The starting design is a 90-residue minibinder whose three helices lie against a largely helical face of UPF0262 protein GC208_03205, from Alphaproteobacteria.

Target sequence: MSETHCIASIELAGFNAAGEGQADHERRVAVSDLLDSNYFAPEDAPEGPYDVRMAIEDGRLIIDVRNLDGESLKAHVFSMGPFRGVYKDYFMICDSYHEAVRDASLAQIEAIDMGRRGVHNEGSELLRERLKGKIDVDFETARRLFTLIGALHRRAVA

Starting design: SAFERRRREARRRKEELMRRLEEILERIREAAERGDREEVERLEEELDRTARELLEVAWEISWESMEEAMDFIVKIVRELERIVEELDRR

Co-folded model of the target and the binder:
């Protein structure tokens, strides 16, 4: 059923397939998990599966949906403005988590982890809402895309 | 790929560490039954180190594995707290 409403491959601008960095770990995990299972249904486009390319240019997220022959079927553009706060919070919490695992009490680590889950879920739901009417995704797909868009955002603001 | 191999190894290691945490908790229960407060304290330190290693290993798998690992650790810690409370009442 979802074999036609899925991403078969995904590319993020500025990340090459051969790139291997420790800072890149979260992105690679998200790509792997996304491609393993996702629901991605663009409105008013031919059936999938799709080759998706994402980039951030001038504060705008571009999601270019292509067929497997490489032809662009539709490109969607979204302002990054609504996401800046949630990504700022998310990056801060993730940095705190990595530091805390070495030095903080398990109770403090739990509190940070709960905060991270909350911020990530908030951002994922925001993404799903912003895609509404253009691309239908389930929540787990939104979670992976939120992470991947975060990798693009971090590079754009660096 | 090296990335995929590390994730597979991390999954195996995660299961091993979860089993270790359960074993340490059982050793704590046994030490507490005989009133050995010093052994309980030593085992609590070992449990803490093992829990931290579990979190590090789960990171190499996914955020979902991190969440699962943390939930598991919380269950272990709550049982430990129960055991220590019973020991303190003796």

The binder's first helix meets the target around Arg28 to Asp33. Its second runs past target Leu106, Ile109 and His98, and its third brings acidic side chains to target Arg116, Arg117, Arg143 and Arg144. All structures and outcomes here are computed, and none has been confirmed by experiment.

The first mutant combines F3L, W59M, E64R and M66I. On the target, Phe3 touches Arg28 and Val29, Trp59 His25 and His98, Glu64 Arg143 and Arg144, and Met66 Tyr97. Predicted binding is about the same, so the starting design stays. Binder Met59 reaches target Val101 and Arg64 pairs with target Asp33, but binder Arg7 loses that partner, so gains may cancel losses.

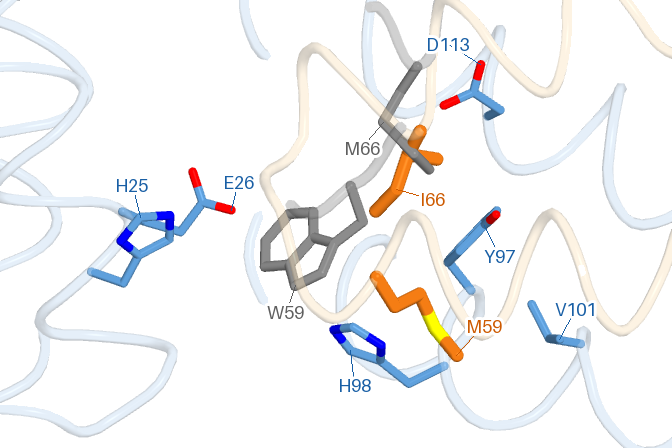
W59M and M66I near target His25, Tyr97, His98 and Val101, with old side chains gray, new ones orange and target residues blue. Here and below, any dashes link polar atoms that lie close in one sampled model; the discussion ignores those that don't recur across predictions.

Next come F3Y, W63F and E67I. Besides Phe3, these replace Trp63, hydrogen-bonded to target Glu26 and Tyr90, and Glu67, paired with target Arg116 and Arg143. Predicted affinity falls sharply. The binder cannot be placed reliably, so the loss of those polar contacts is only a possible cause.

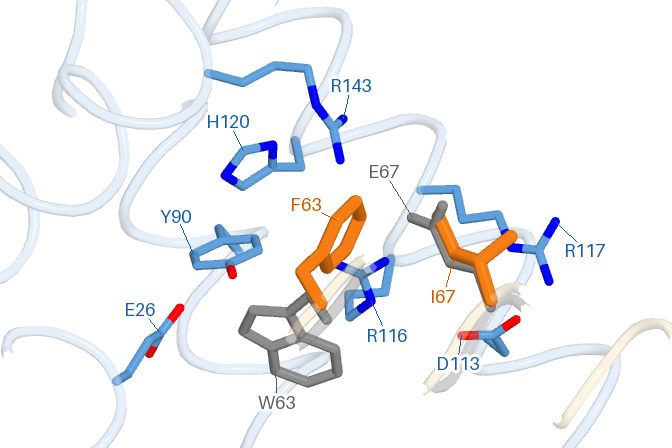
W63F and E67I laid onto the earlier pose, near target Glu26, Tyr90, Arg116 and Arg143.

R52K, W59F, W63E and M70Q replace both interface tryptophans, along with Arg52, which bonds to the target backbone at Val101 and Ala104, and Met70, which lies against target Ile109, Glu110 and Asp113. This mutant comes out ahead in the prediction and becomes the best design so far. Lys52 keeps the bond to target Ala104 and rests on Leu106 and Ile109, while Glu63 forms a salt bridge with target Arg116. An acid plausibly suits that arginine-rich patch, though no single change can take the credit.

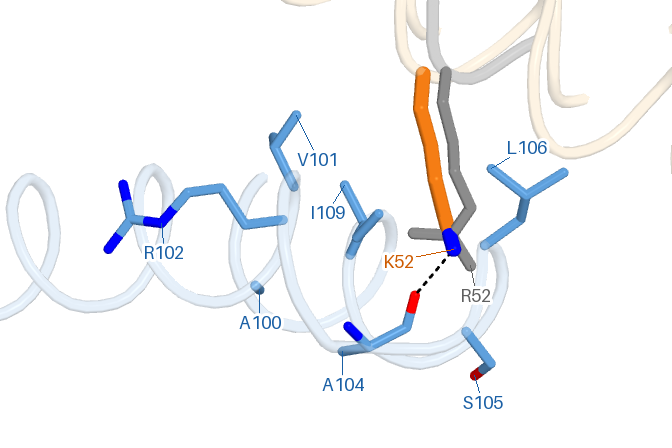
R52K beside target Val101, Ala104, Leu106 and Ile109.

R7N, E63Q and E64Y remove Arg7's side chain from target Ser32 and Asp33, neutralize the new partner of target Arg116, and replace a glutamate that grazes target Arg144. Predicted binding is much weaker, with no trustworthy pose. Losing charge pairs on separate helices may be responsible.

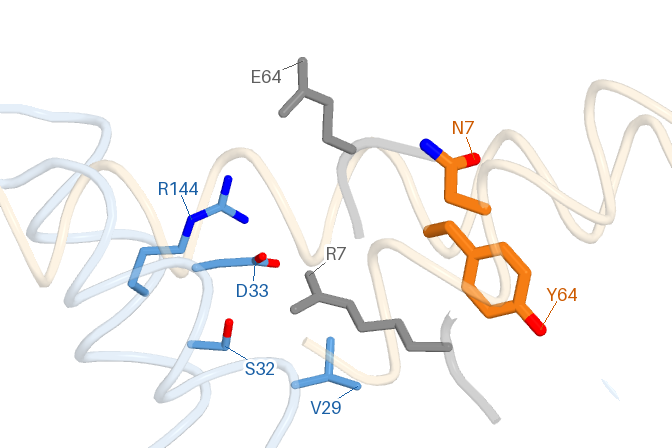
R7N and E64Y laid onto the earlier pose, near target Ser32, Asp33 and Arg144.

Another mutant carries F3Y, L55F, E60L and I73M. Phe3 lies along the target's His25 helix, Leu55 touches target Val101 and Ile109, Glu60 has a backbone hydrogen bond with target His25, and Ile73 brushes target Leu106. It comes out far behind in the prediction. Without a dependable pose, the contacts offer no explanation.

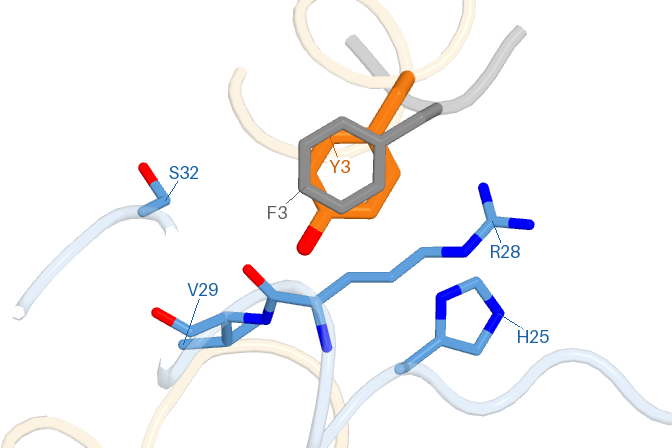
F3Y with target His25, Arg28, Val29 and Ser32.

A2V, E56G and E67Q alter an alanine with no lasting contact, a glutamate resting on target Val101, and the partner of target Arg143. Predicted affinity falls a long way. Gln67 still touches target Arg117 but cannot form a salt bridge, and Gly56 hardly reaches Val101. Both losses could matter, and glycine also tends to loosen a helix.

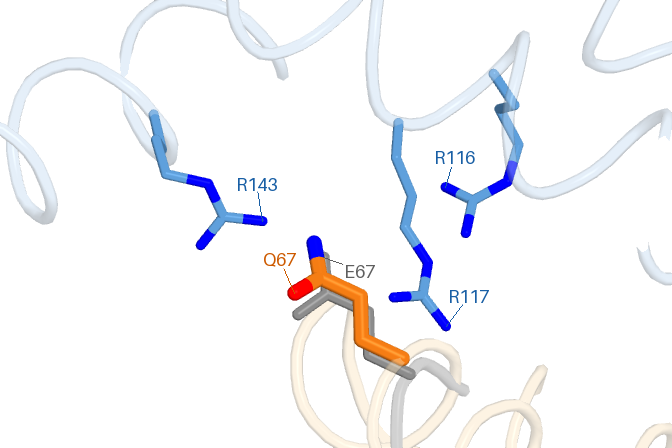
E67Q among target Arg116, Arg117 and Arg143.

K52I, L55F and I61P all sit in the second helix, where Lys52 bonds to target Ala104, Leu55 covers target Val101 and Ile109, and Ile61 skims target Val29. Predicted binding is far weaker, and the placement is uncertain. Proline may distort the helix, and isoleucine cannot supply lysine's side-chain hydrogen bond.

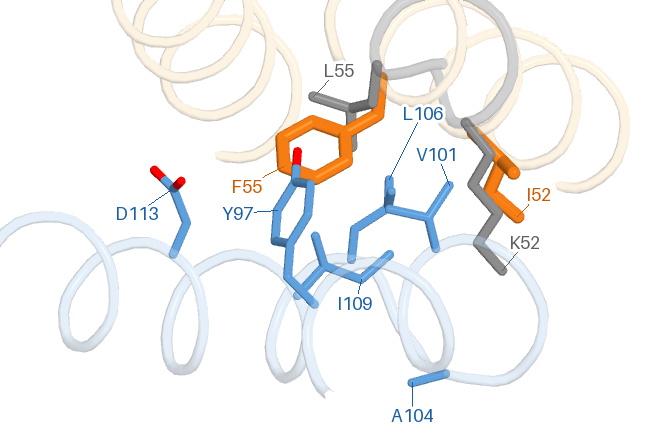
K52I and L55F laid onto the earlier pose, near target Val101, Ala104, Leu106 and Ile109.

F3L, M66V and E67D shorten side chains that touch, respectively, the target's His25 helix, Tyr97, and Arg117 with Arg143. Predicted affinity holds roughly level, and the changes are not kept. Asp67 pairs with target Arg116, Arg117 and Arg143 but also approaches the like-charged Asp113, while Leu3 covers less surface. These effects may offset one another.

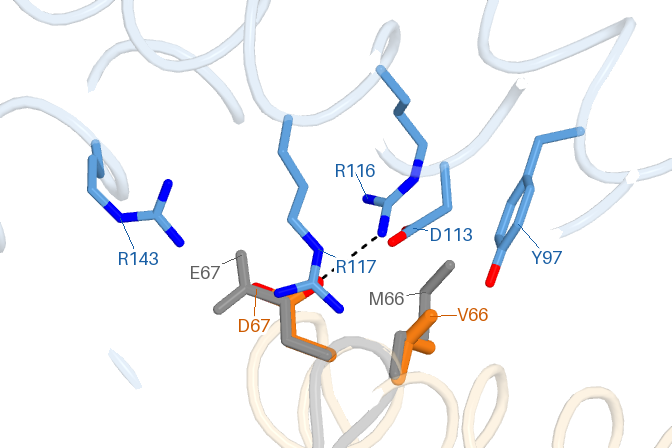
E67D and M66V near target Tyr97, Asp113, Arg116, Arg117 and Arg143.

In E56Q, E64S and V74N, the outgoing residues touch target Val101, Arg144 (faintly) and Glu110. Predicted binding is stronger, making this the best design so far. Gln56 and Asn74 keep the same neighbors, and Ser64 has no steady partner. Elsewhere, binder Glu63 switches from target Arg116 to Arg144, and Gln70 gains a hydrogen bond to target Tyr97, so the benefit may be indirect.

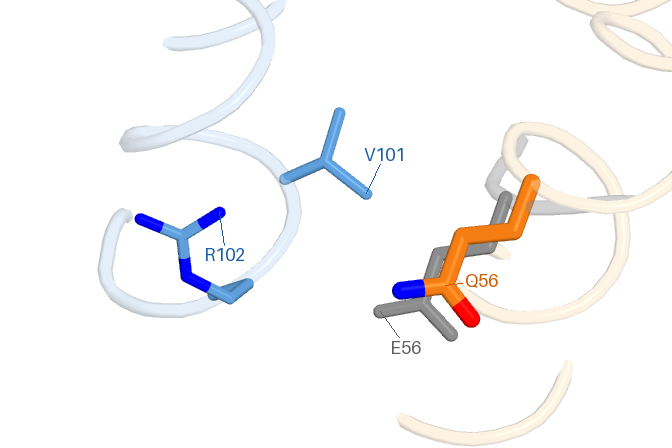
E56Q beside target Val101 and Arg102.

On that background, K52S, E60D and Q70V change residues hydrogen-bonded to target Ala104, His25 and Tyr97. The mutant lands far behind in the prediction, without a credible pose. Serine probably lacks lysine's reach, and valine has no side-chain group to bond with the tyrosine.

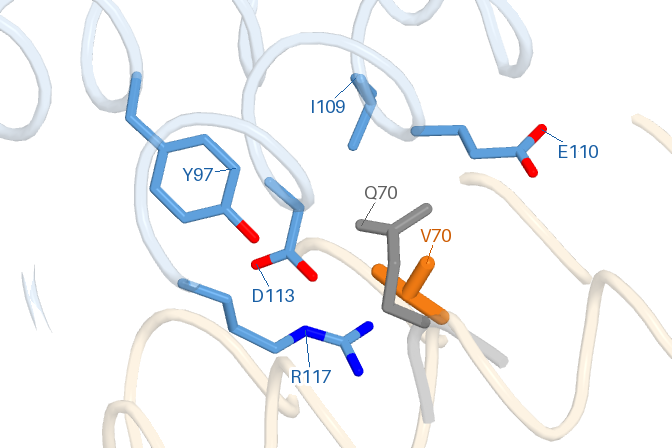
Q70V with target Tyr97, Glu110 and Asp113.

Then come Q56M, F59M and Q70L. Gln56 touches target Val101, Phe59 target Glu26 and His98, and Gln70 target Tyr97 and Asp113. Predicted affinity falls steeply. All three replacements still contact the target, but Leu70 loses the tyrosine hydrogen bond, and binder Lys52 and Leu55 leave target Val101. Hydrophobic contact at these positions apparently fails to make up the difference.

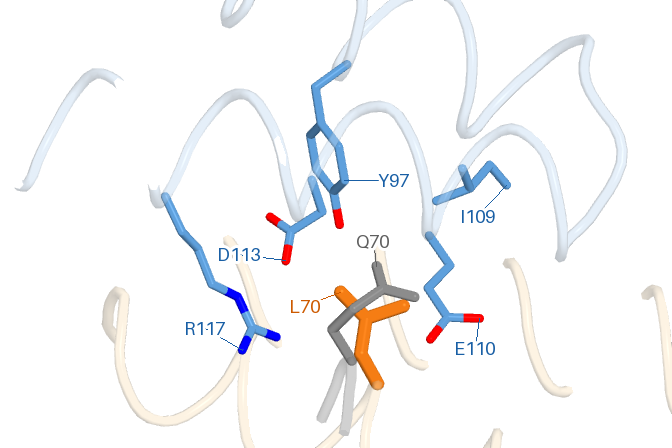
Q70L with target Tyr97, Ile109 and Asp113.

R6N, L55F and E60D alter Arg6, which meets target Gln22 and His25, Leu55 on target Val101, and Glu60 on target His25. The result is much weaker predicted binding. Asn6 loses contact, although Phe55 adds target Ile109 and Asp60 bonds to target Gln22. Binder Glu63 also returns from target Arg144 to Arg116. These exchanges do not clearly explain so large a drop.

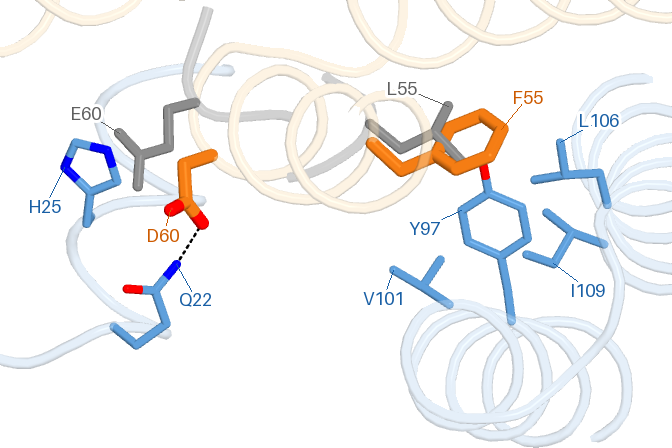
L55F and E60D near target Gln22, His25, Val101 and Ile109.

R7A, E63F and E67L put nonpolar side chains in place of the salt-bridge partners of target Asp33, Arg144 and Arg143. In the prediction this mutant comes out far behind. The binder shifts, with Phe63 and Leu67 settling against target Tyr97 and Arg116. The charge pairs probably helped hold the earlier arrangement.

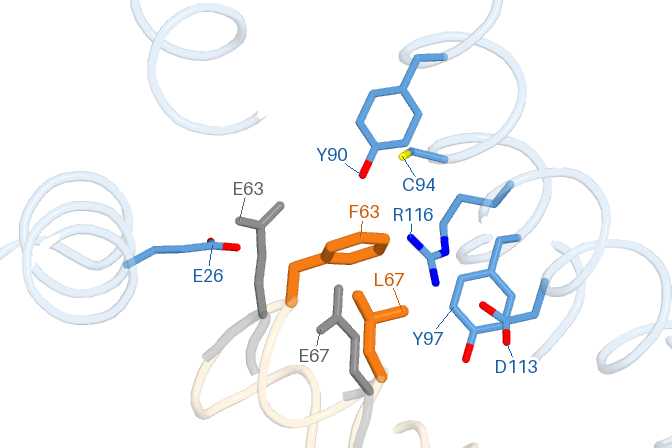
E63F and E67L near target Cys94, Tyr97 and Arg116, with the old binder laid onto the new pose.

With F3D, K52Y and M66L, the old contacts are Phe3 along the target's His25 helix, Lys52 around target Ala104, and Met66 lightly on target Tyr97 and Arg116. Predicted affinity falls. Tyr52 keeps the backbone bond but leaves target Val101, Asp3 disengages, and binder Arg6 and Arg7 lose hydrogen bonds. A loosened first helix may contribute.

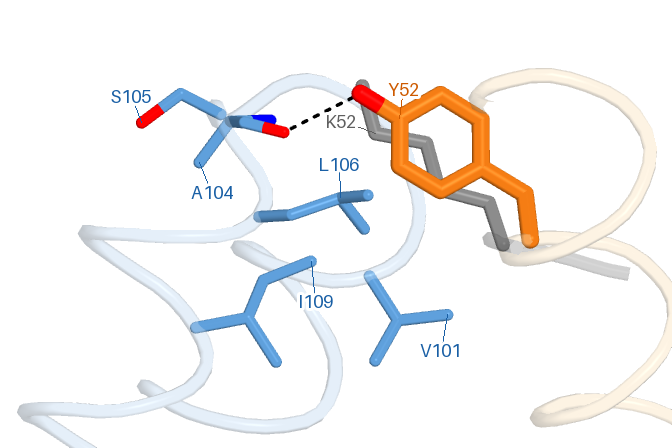
K52Y beside target Val101, Ala104, Leu106 and Ile109.

F3L, D48T and E67D change that same phenylalanine, an aspartate just reaching target Leu106, and the glutamate on target Arg117 and Arg143. Predicted affinity rises, and the changes are kept. Thr48 rests against target Leu106, and Asp67 pairs with target Arg116, Arg117 and Arg143, although binder Arg7 loses its salt bridge. F3L and E67D were neutral alongside M66V, which hints that threonine's methyl group suits the leucine, but the background differs too.

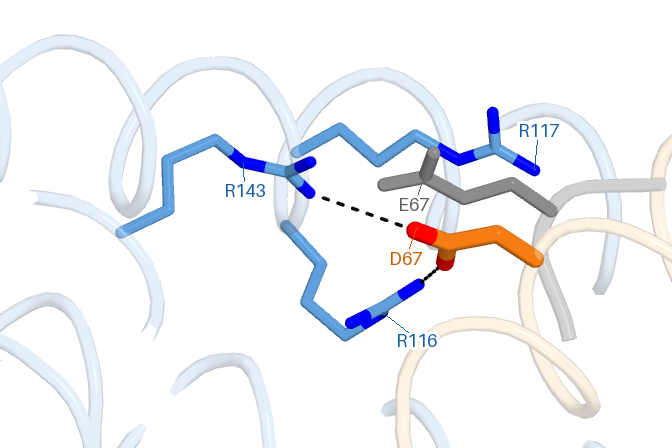
E67D among target Arg116, Arg117 and Arg143.

This mutant is the best overall, with much stronger predicted binding than the start and a confidently modelled interface. It carries F3L, D48T, R52K, E56Q, W59F, W63E, E64S, E67D, M70Q and V74N.

Final design: SALERRRREARRRKEELMRRLEEILERIREAAERGDREEVERLEEELTRTAKELLQVAFEISESSMDEAQDFINKIVRELERIVEELDRR

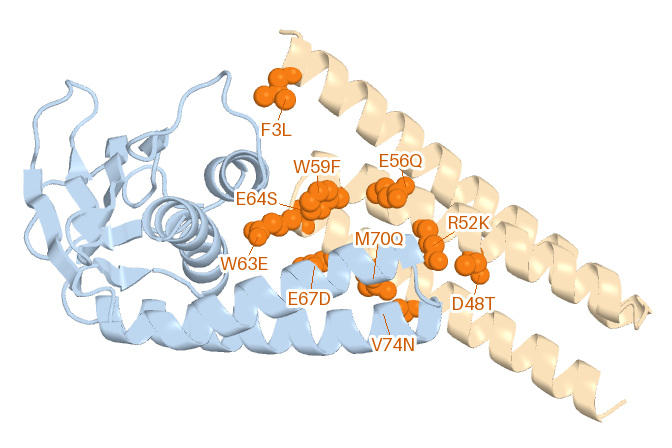
The final complex, with the target pale blue, the binder pale orange and side chains that differ from the start as orange spheres.

Because the changes always came in groups, preferences at single positions remain inferences. The predictions favor acids at binder positions 63, 67 and 71, facing the target's arginine cluster, with either glutamate or aspartate serving at 67. They favor Gln70 bonding to target Tyr97 and an aromatic residue at 59 against target His25 and His98. The target's nonpolar Val101, Leu106 and Ile109 are covered by binder Thr48, Ala51, Leu55, Ile73 and Val77, together with Lys52, which also bonds to the target backbone at Ala104. On the first helix, Arg7 seems worth keeping, while position 3 tolerates leucine.

The predictions disfavor combinations that remove the acid at binder position 63 or 67, replace Arg7, Lys52 or Glu60, enlarge Leu55 to phenylalanine, put valine or leucine at 70, or introduce glycine or proline into the second helix.